The target was a type II toxin-antitoxin system PemK/MazF family toxin from Actinomycetota.

Target sequence: MNRGDVCWVELPSEKRRPAVVLTRTEAIPVMRKVTVAFLTGTVRDIPTEVRLGPDDGLPKECVASLDNLRAINRALLSEPIAGLSGPRMHEVCKALAIATGCD

Starting 65-residue minibinder: SEEKFVDEFLKEAAKILKKVYKKYGDKDERLQKVFKKYKENKSFDEKMTSAFKLINKYFKELEAQ

Structure prediction before any mutation:
């Protein structure tokens, strides 16, 4: 599991959702929880969204929403279904900075 | 809704599986097994996580043409 992986989040009380892993790769093995941003089909065209799609190895167009962060028990994440490129993760980082007021 | 998004996400994955199977199915027994499972379940679902990796590999090759 690496930063930038897109995984299913397997929550018992909710429908499973795809999410991108944000936690630094080297920290993941030593942490119980990892931070993720959920993918959604609802596009608002705001600076905290990153458009993703087939060019990223996903089956359809969607957005990673950096306003929708959650710390998830690592054991509830599936094997990766895709991995975002370095340039894509740079876009994610910019959106995260805006979402958290760190820009 | 998020349920509708997940359903559409999985439908598109099934569409890609069919395209990839048509072109590469005879060349890779793993694709044959994935497609057989898809037909038995009458759907593509997220429990087929290893299938996503395999499909995505061939889909990138297909789109590069």

All structures and outcomes described here were computed predictions, not laboratory measurements.

## Candidate 1: F5Q/I16W

In the starting binder, Phe5 lay against the target's Pro18, Leu39, Thr40, Gly41, Lys60 and Cys62, and Ile16 against its Pro59. F5Q/I16W made predicted binding weaker, and the starting design was retained. No reliable placement emerged. Polar glutamine may have suited this largely nonpolar patch poorly, or tryptophan may have been too bulky.

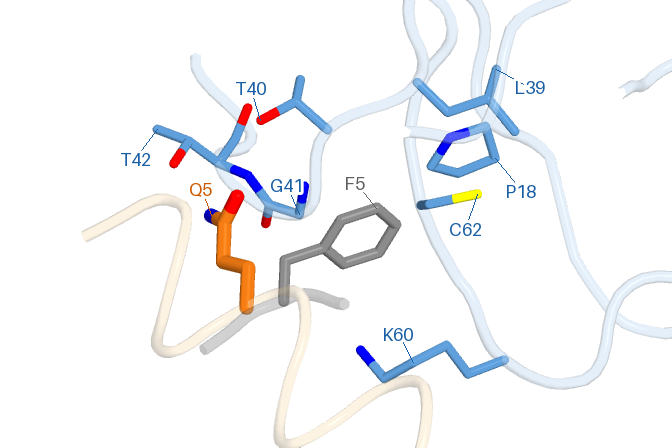
F5Q laid onto the earlier pose near target Pro18, Leu39 and Cys62, with the old side chain gray, the new one orange and target residues blue. These views use one predicted model apiece and draw its polar contacts as dashes; the text follows the consensus of the predictions, so the two can differ.

## Candidate 2: E46S

Glu46, on the binder's third helix, touched the target's Trp8 and formed a salt bridge with its Arg16. Our calculations indicated that E46S favored complex formation, and the swap was carried forward. Serine only grazed Arg16. Removing a negative charge near the target's Glu10 may have outweighed the lost bridge.

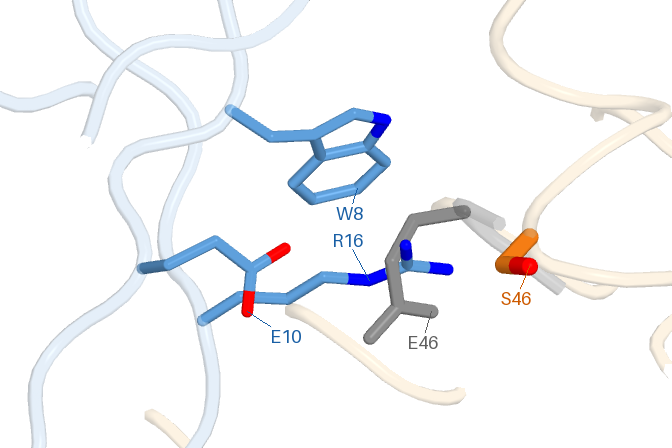
E46S with target Trp8, Glu10 and Arg16.

## Candidate 3: A13R/T49V

The binder's Ala13 rested on target Pro59, while Thr49 touched and hydrogen-bonded to target Trp8. Predicted engagement by the A13R/T49V variant waned, and both swaps were dropped. The complex could not be modelled with confidence. Arginine may have crowded Pro59, and valine lacked threonine's hydroxyl, but these effects were not separated.

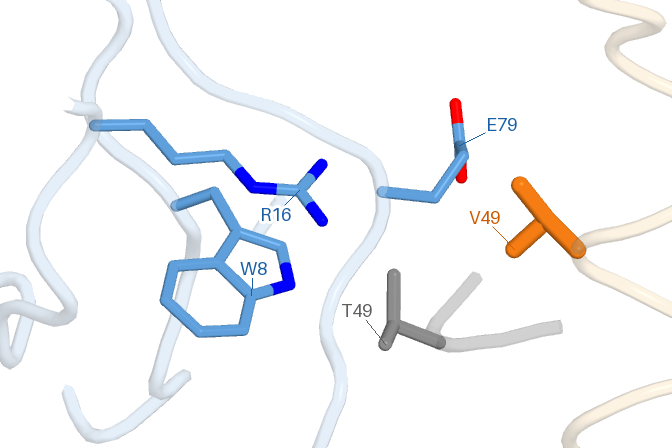
T49V laid onto the earlier pose near target Trp8, Arg16 and Glu79.

## Candidate 4: E2D/F5L

The binder's Glu2 formed a salt bridge with target Arg17 and a hydrogen bond with Thr40, while Phe5 covered the target patch around Leu39. Set against the best design so far, E2D/F5L showed superior predicted binding and replaced it. Asp2 kept both polar interactions, and Leu5 held the patch except for Gly41. The shorter acid may have made the same bonds with less flexibility, though neither swap could be credited alone.

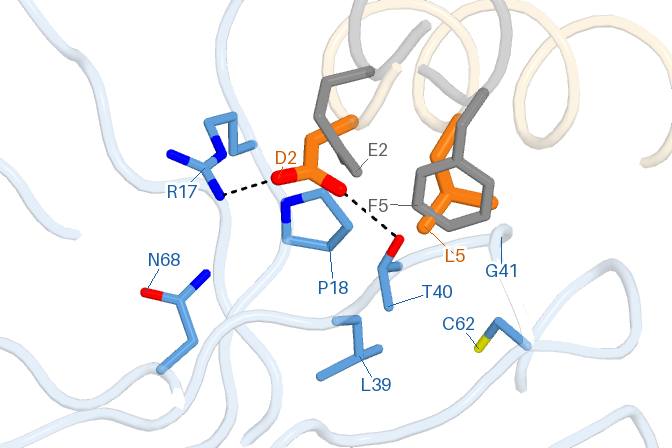
E2D/F5L with target Arg17, Pro18, Leu39, Thr40 and Cys62.

## Candidate 5: A51S

Ala51, in the binder's third helix, had no consistent contact with the target. A51S made predicted binding much weaker and was discarded. No dependable binding mode was found, which the contacts did not explain. Serine favors helices less than alanine and may have unsettled the binder's fold.

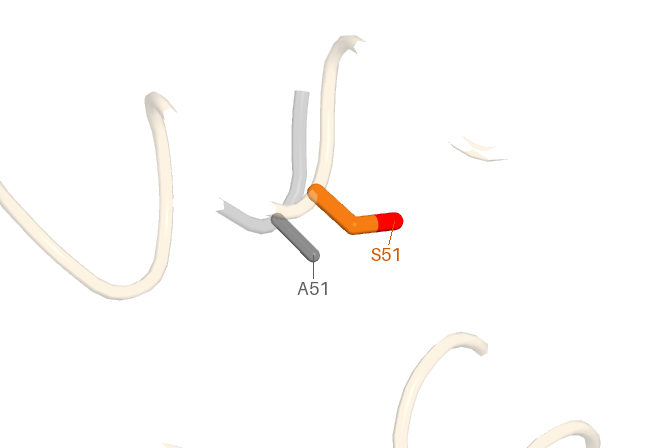
A51S, with no target residue near enough to be drawn.

## Candidate 6: K53R

The binder's Lys53 lay along target Pro80 and Ile81. Our calculations indicated that K53R strongly disfavored complex formation, so lysine stayed. Arginine shifted to target Ala82, and binder Ser46 lost its hold on target Trp8. With charge conserved, the broader guanidinium group probably fitted less well than lysine's slender chain.

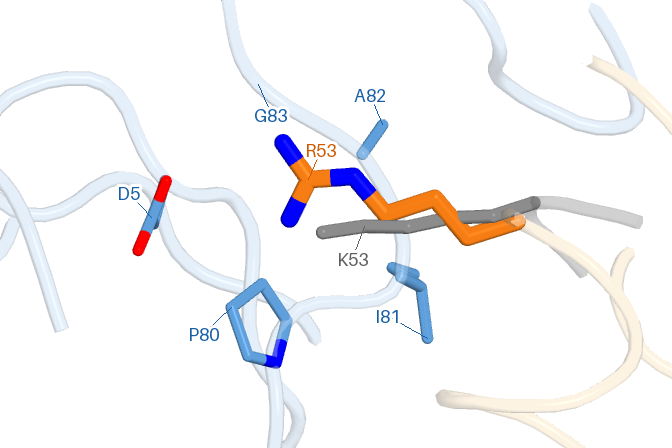
K53R with target Pro80, Ile81 and Ala82.

## Candidate 7: T49M/F52W

The binder's Thr49 now touched target Glu79 and Ile81, and Phe52 met Trp8, Pro59 and Ile81. Modelled engagement by the T49M/F52W variant intensified, making it the best design so far. Met49 spanned target Trp8 and Ile81, while Trp52 sat against Leu58, Pro59 and Ile81 and hydrogen-bonded to the Gly57 backbone. The binder's Lys60 also gained a hydrogen bond to the backbone of target Pro54. Together, the larger side chains probably filled this hydrophobic surface better, with the indole adding a polar anchor.

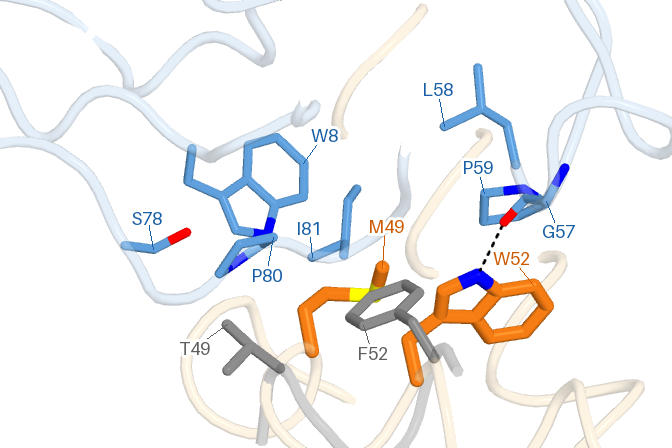
T49M/F52W with target Trp8, Gly57, Leu58, Pro59 and Ile81.

## Candidate 8: K53N

The binder's Lys53 still rested on target Pro80 and Ile81. Compared with the best design so far, K53N was far inferior in predicted binding and was set aside. Asparagine scarcely reached either residue, and the bond from binder Lys60 to target Pro54 disappeared. Alongside the arginine result, this suggested a need for both length and slenderness.

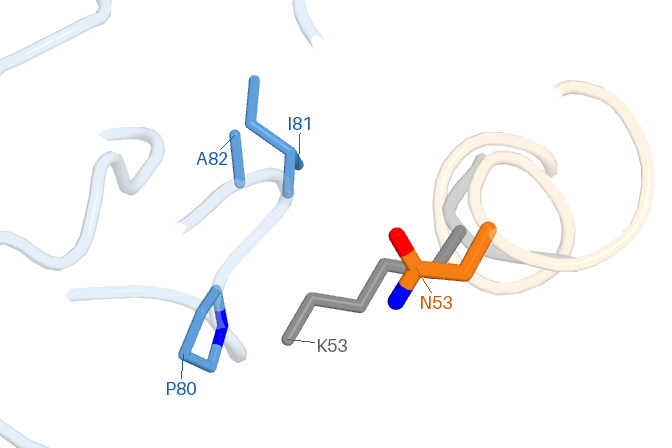
K53N with target Pro80, Ile81 and Ala82.

## Candidate 9: L10I

Leu10, in the binder's first helix, only brushed target Trp8. L10I weakened predicted binding and was not kept. Isoleucine made no lasting target contact; branching nearer the backbone may have shortened its reach or suited the helix less well.

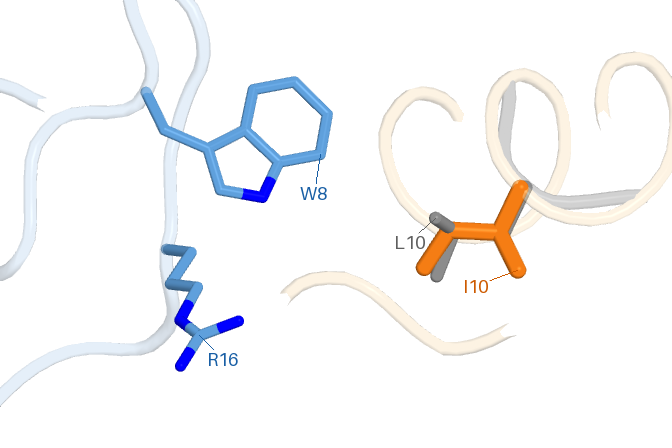
L10I with target Trp8 and Arg16.

## Candidate 10: L5F

The binder's Leu5 contacted target Leu39, Thr40, Gly41 and Cys62. Our calculations indicated that L5F favored complex formation, and it became the best design so far. The restored ring recovered target Pro18, while binder Phe9 gained Ile81 but gave up Pro18 and Cys62. A broad aromatic face apparently covered the patch better. This hinted that E2D had driven the gain in candidate 4, although the binder had since changed elsewhere.

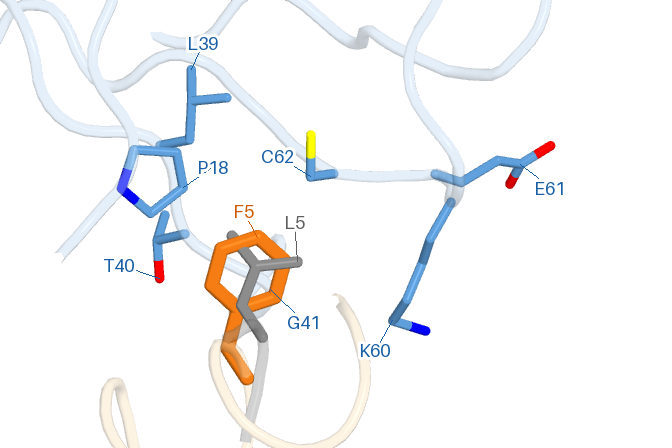
L5F with target Pro18, Leu39, Thr40, Gly41 and Cys62.

## Candidate 11: I16M

The binder's Ile16 leaned on target Pro59. Predicted engagement by the I16M variant waned, and isoleucine was retained. Methionine touched the same proline, so the contacts offered no explanation, though a more flexible chain may have been costlier to immobilize.

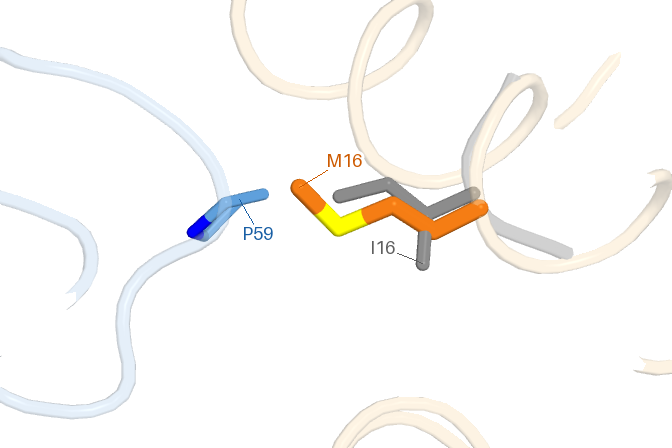
I16M with target Pro59.

## Candidate 12: W52F/K60Y

The binder's Trp52 bonded to the target's Gly57 backbone and covered Leu58, Pro59 and Ile81; the binder's Lys60 bonded to the target's Pro54 backbone. Against the best design so far, W52F/K60Y was far inferior in computed binding and was rejected. Phe52 lost Gly57 and Ile81, while Tyr60 hydrogen-bonded to the backbones of Pro54 and Gly57. Losing the indole was a plausible cause, but tyrosine may have contributed.

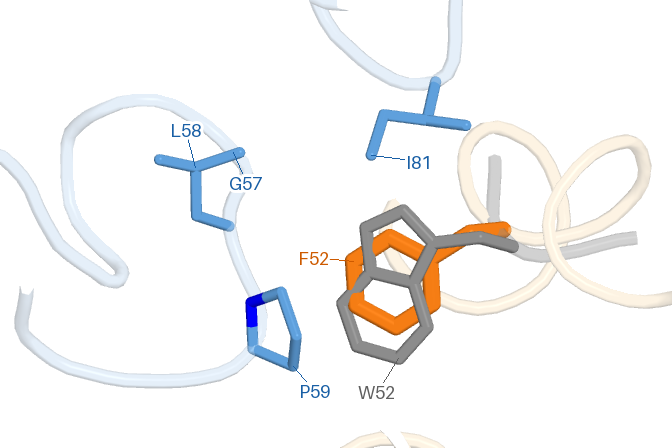
W52F with target Gly57, Leu58, Pro59 and Ile81.

## Candidate 13: S46F/W52G

By this stage, the binder's Ser46 touched target Trp8 and hydrogen-bonded to Arg16 through both backbone and side chain, while Trp52 occupied the surface around target Pro59. S46F/W52G made predicted binding much weaker, and neither swap survived. No trustworthy complex was obtained. Glycine removed a large anchor and may have loosened the helix, while phenylalanine may have overfilled serine's site.

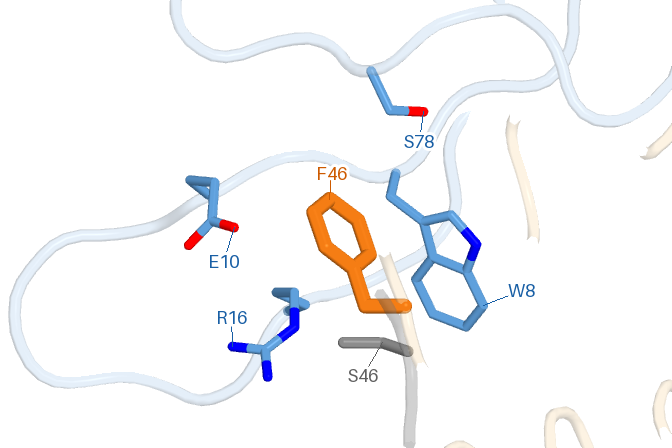
S46F with target Trp8, Glu10, Arg16 and Ser78.

## Candidate 14: D7E/I16F

The binder's Asp7 formed a salt bridge with target Lys15, and Ile16 met target Pro59. Our calculations indicated that D7E/I16F strongly disfavored complex formation, and the pair was dropped. Neither new residue held a stable target contact, although binder Glu3 took over the bridge to Lys15. Both larger side chains may have been poorly positioned, and their shares of the loss were unresolved.

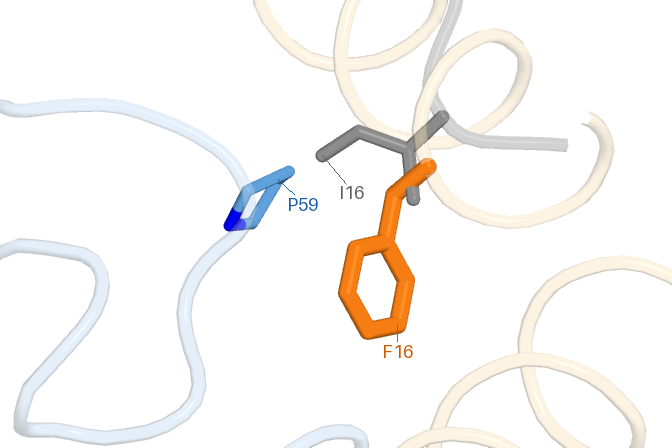
I16F with target Pro59.

## Candidate 15: A13E

The binder's Ala13 sat against target Pro59. Modelled engagement by the A13E variant waned sharply, so alanine remained. Glutamate still touched Pro59, but binder Ser46 no longer nestled against target Trp8 and Arg16, and Met49 lost Ile81. As may have happened with arginine, a long, charged chain at this close approach seemed to disturb the wider interface.

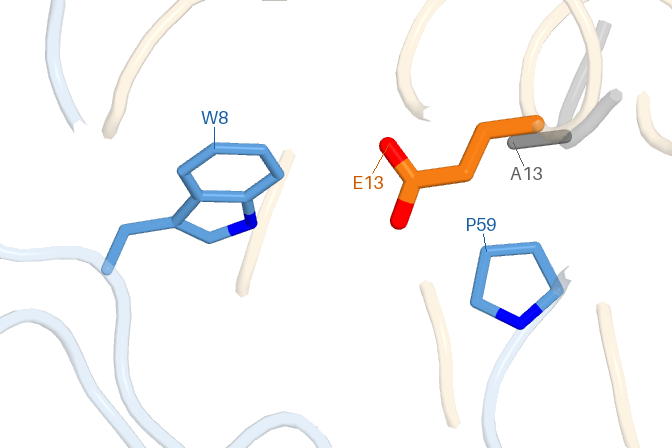
A13E with target Trp8 and Pro59.

## Candidate 16: K47R/M49W

The binder's Lys47 skimmed target Arg16, and Met49 bridged target Trp8 and Ile81. Measured against the best design so far only by prediction, K47R/M49W bound less well and was not adopted. Arg47 found no persistent partner. Trp49 additionally reached target Pro59, but binder Ser46 lost its packing against Trp8 and Arg16, and Trp52 lost Leu58. The extra bulk may have displaced its neighbors, though the swaps were not tested separately.

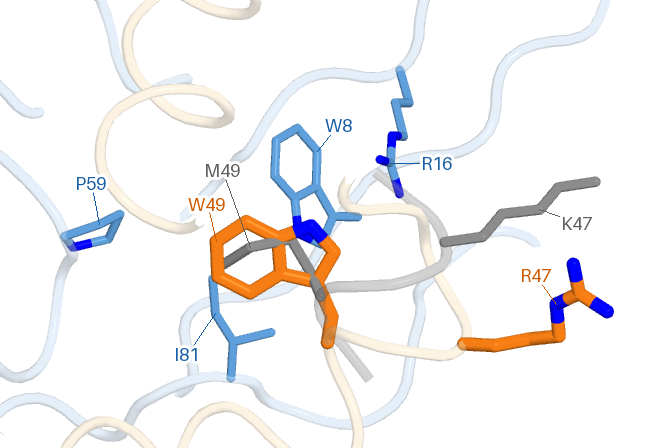
K47R/M49W with target Trp8, Arg16, Pro59 and Ile81.

## Candidate 17: S46E/N56T

The binder's Ser46 lay against target Trp8 and hydrogen-bonded to Arg16, while Asn56 lightly touched target Gly57. S46E/N56T made predicted binding much weaker and was discarded. Glu46 restored the salt bridge to Arg16 but came close to the target's Glu10, and Thr56 had no regular contact. Repulsion between the acids was consistent with candidate 2, although threonine could also have played a part.

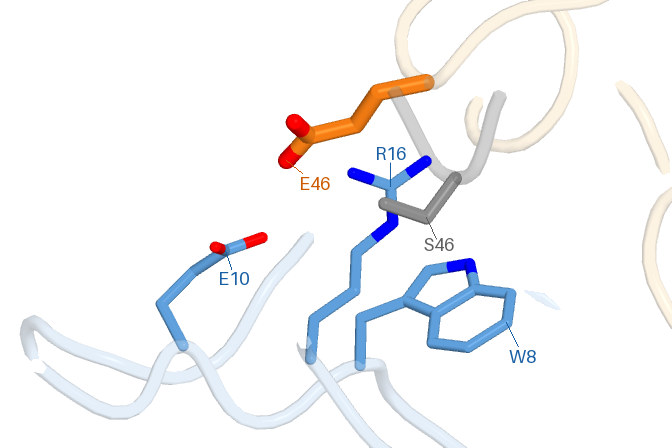
S46E with target Trp8, Glu10 and Arg16.

## The final design and the target's preferences

The best design overall was candidate 10, which differed from the start by E2D/E46S/T49M/F52W. Its predicted binding was far better than the starting design's, and its interface was modelled with confidence.

Final sequence: SDEKFVDEFLKEAAKILKKVYKKYGDKDERLQKVFKKYKENKSFDSKMMSAWKLINKYFKELEAQ

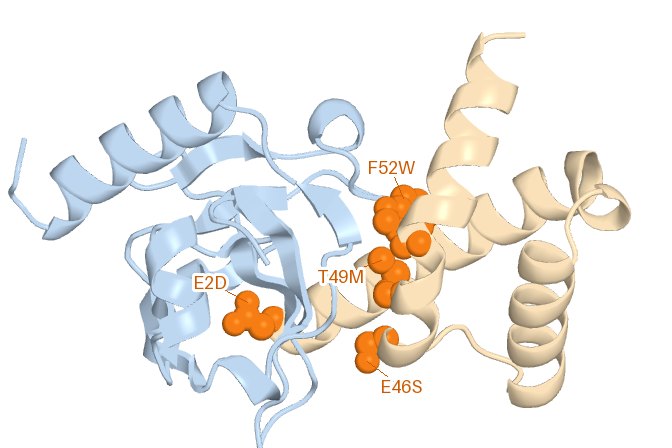
The final complex, with the target pale blue, the binder pale orange and side chains differing from the start as orange spheres.

The predictions favored a hydrophobic core supplied by the binder's first and third helices. Aromatic Phe5 suited the target's patch around Pro18, Leu39 and Cys62, while Phe9, never varied, lay across Trp8, Pro59 and Ile81. Flexible Met49 and Trp52, introduced together, covered the surface around target Ile81, with the indole bonding to the Gly57 backbone. Around this core, the models favored an acid at binder position 2 for target Arg17, small neutral serine at 46 beside Arg16, and lysine at 53 along Ile81. Alanine at 13 and isoleucine at 16 suited target Pro59, and leucine at 10 suited Trp8.

The predictions argued against an acid at binder position 46 near target Glu10, long charged residues at 13, and arginine or asparagine at 53. Paired swaps also cautioned, less certainly, against aromatic bulk at 16, 46 or 49 and against shrinking Trp52. Even away from the target, they favored keeping the helix-forming alanine at 51.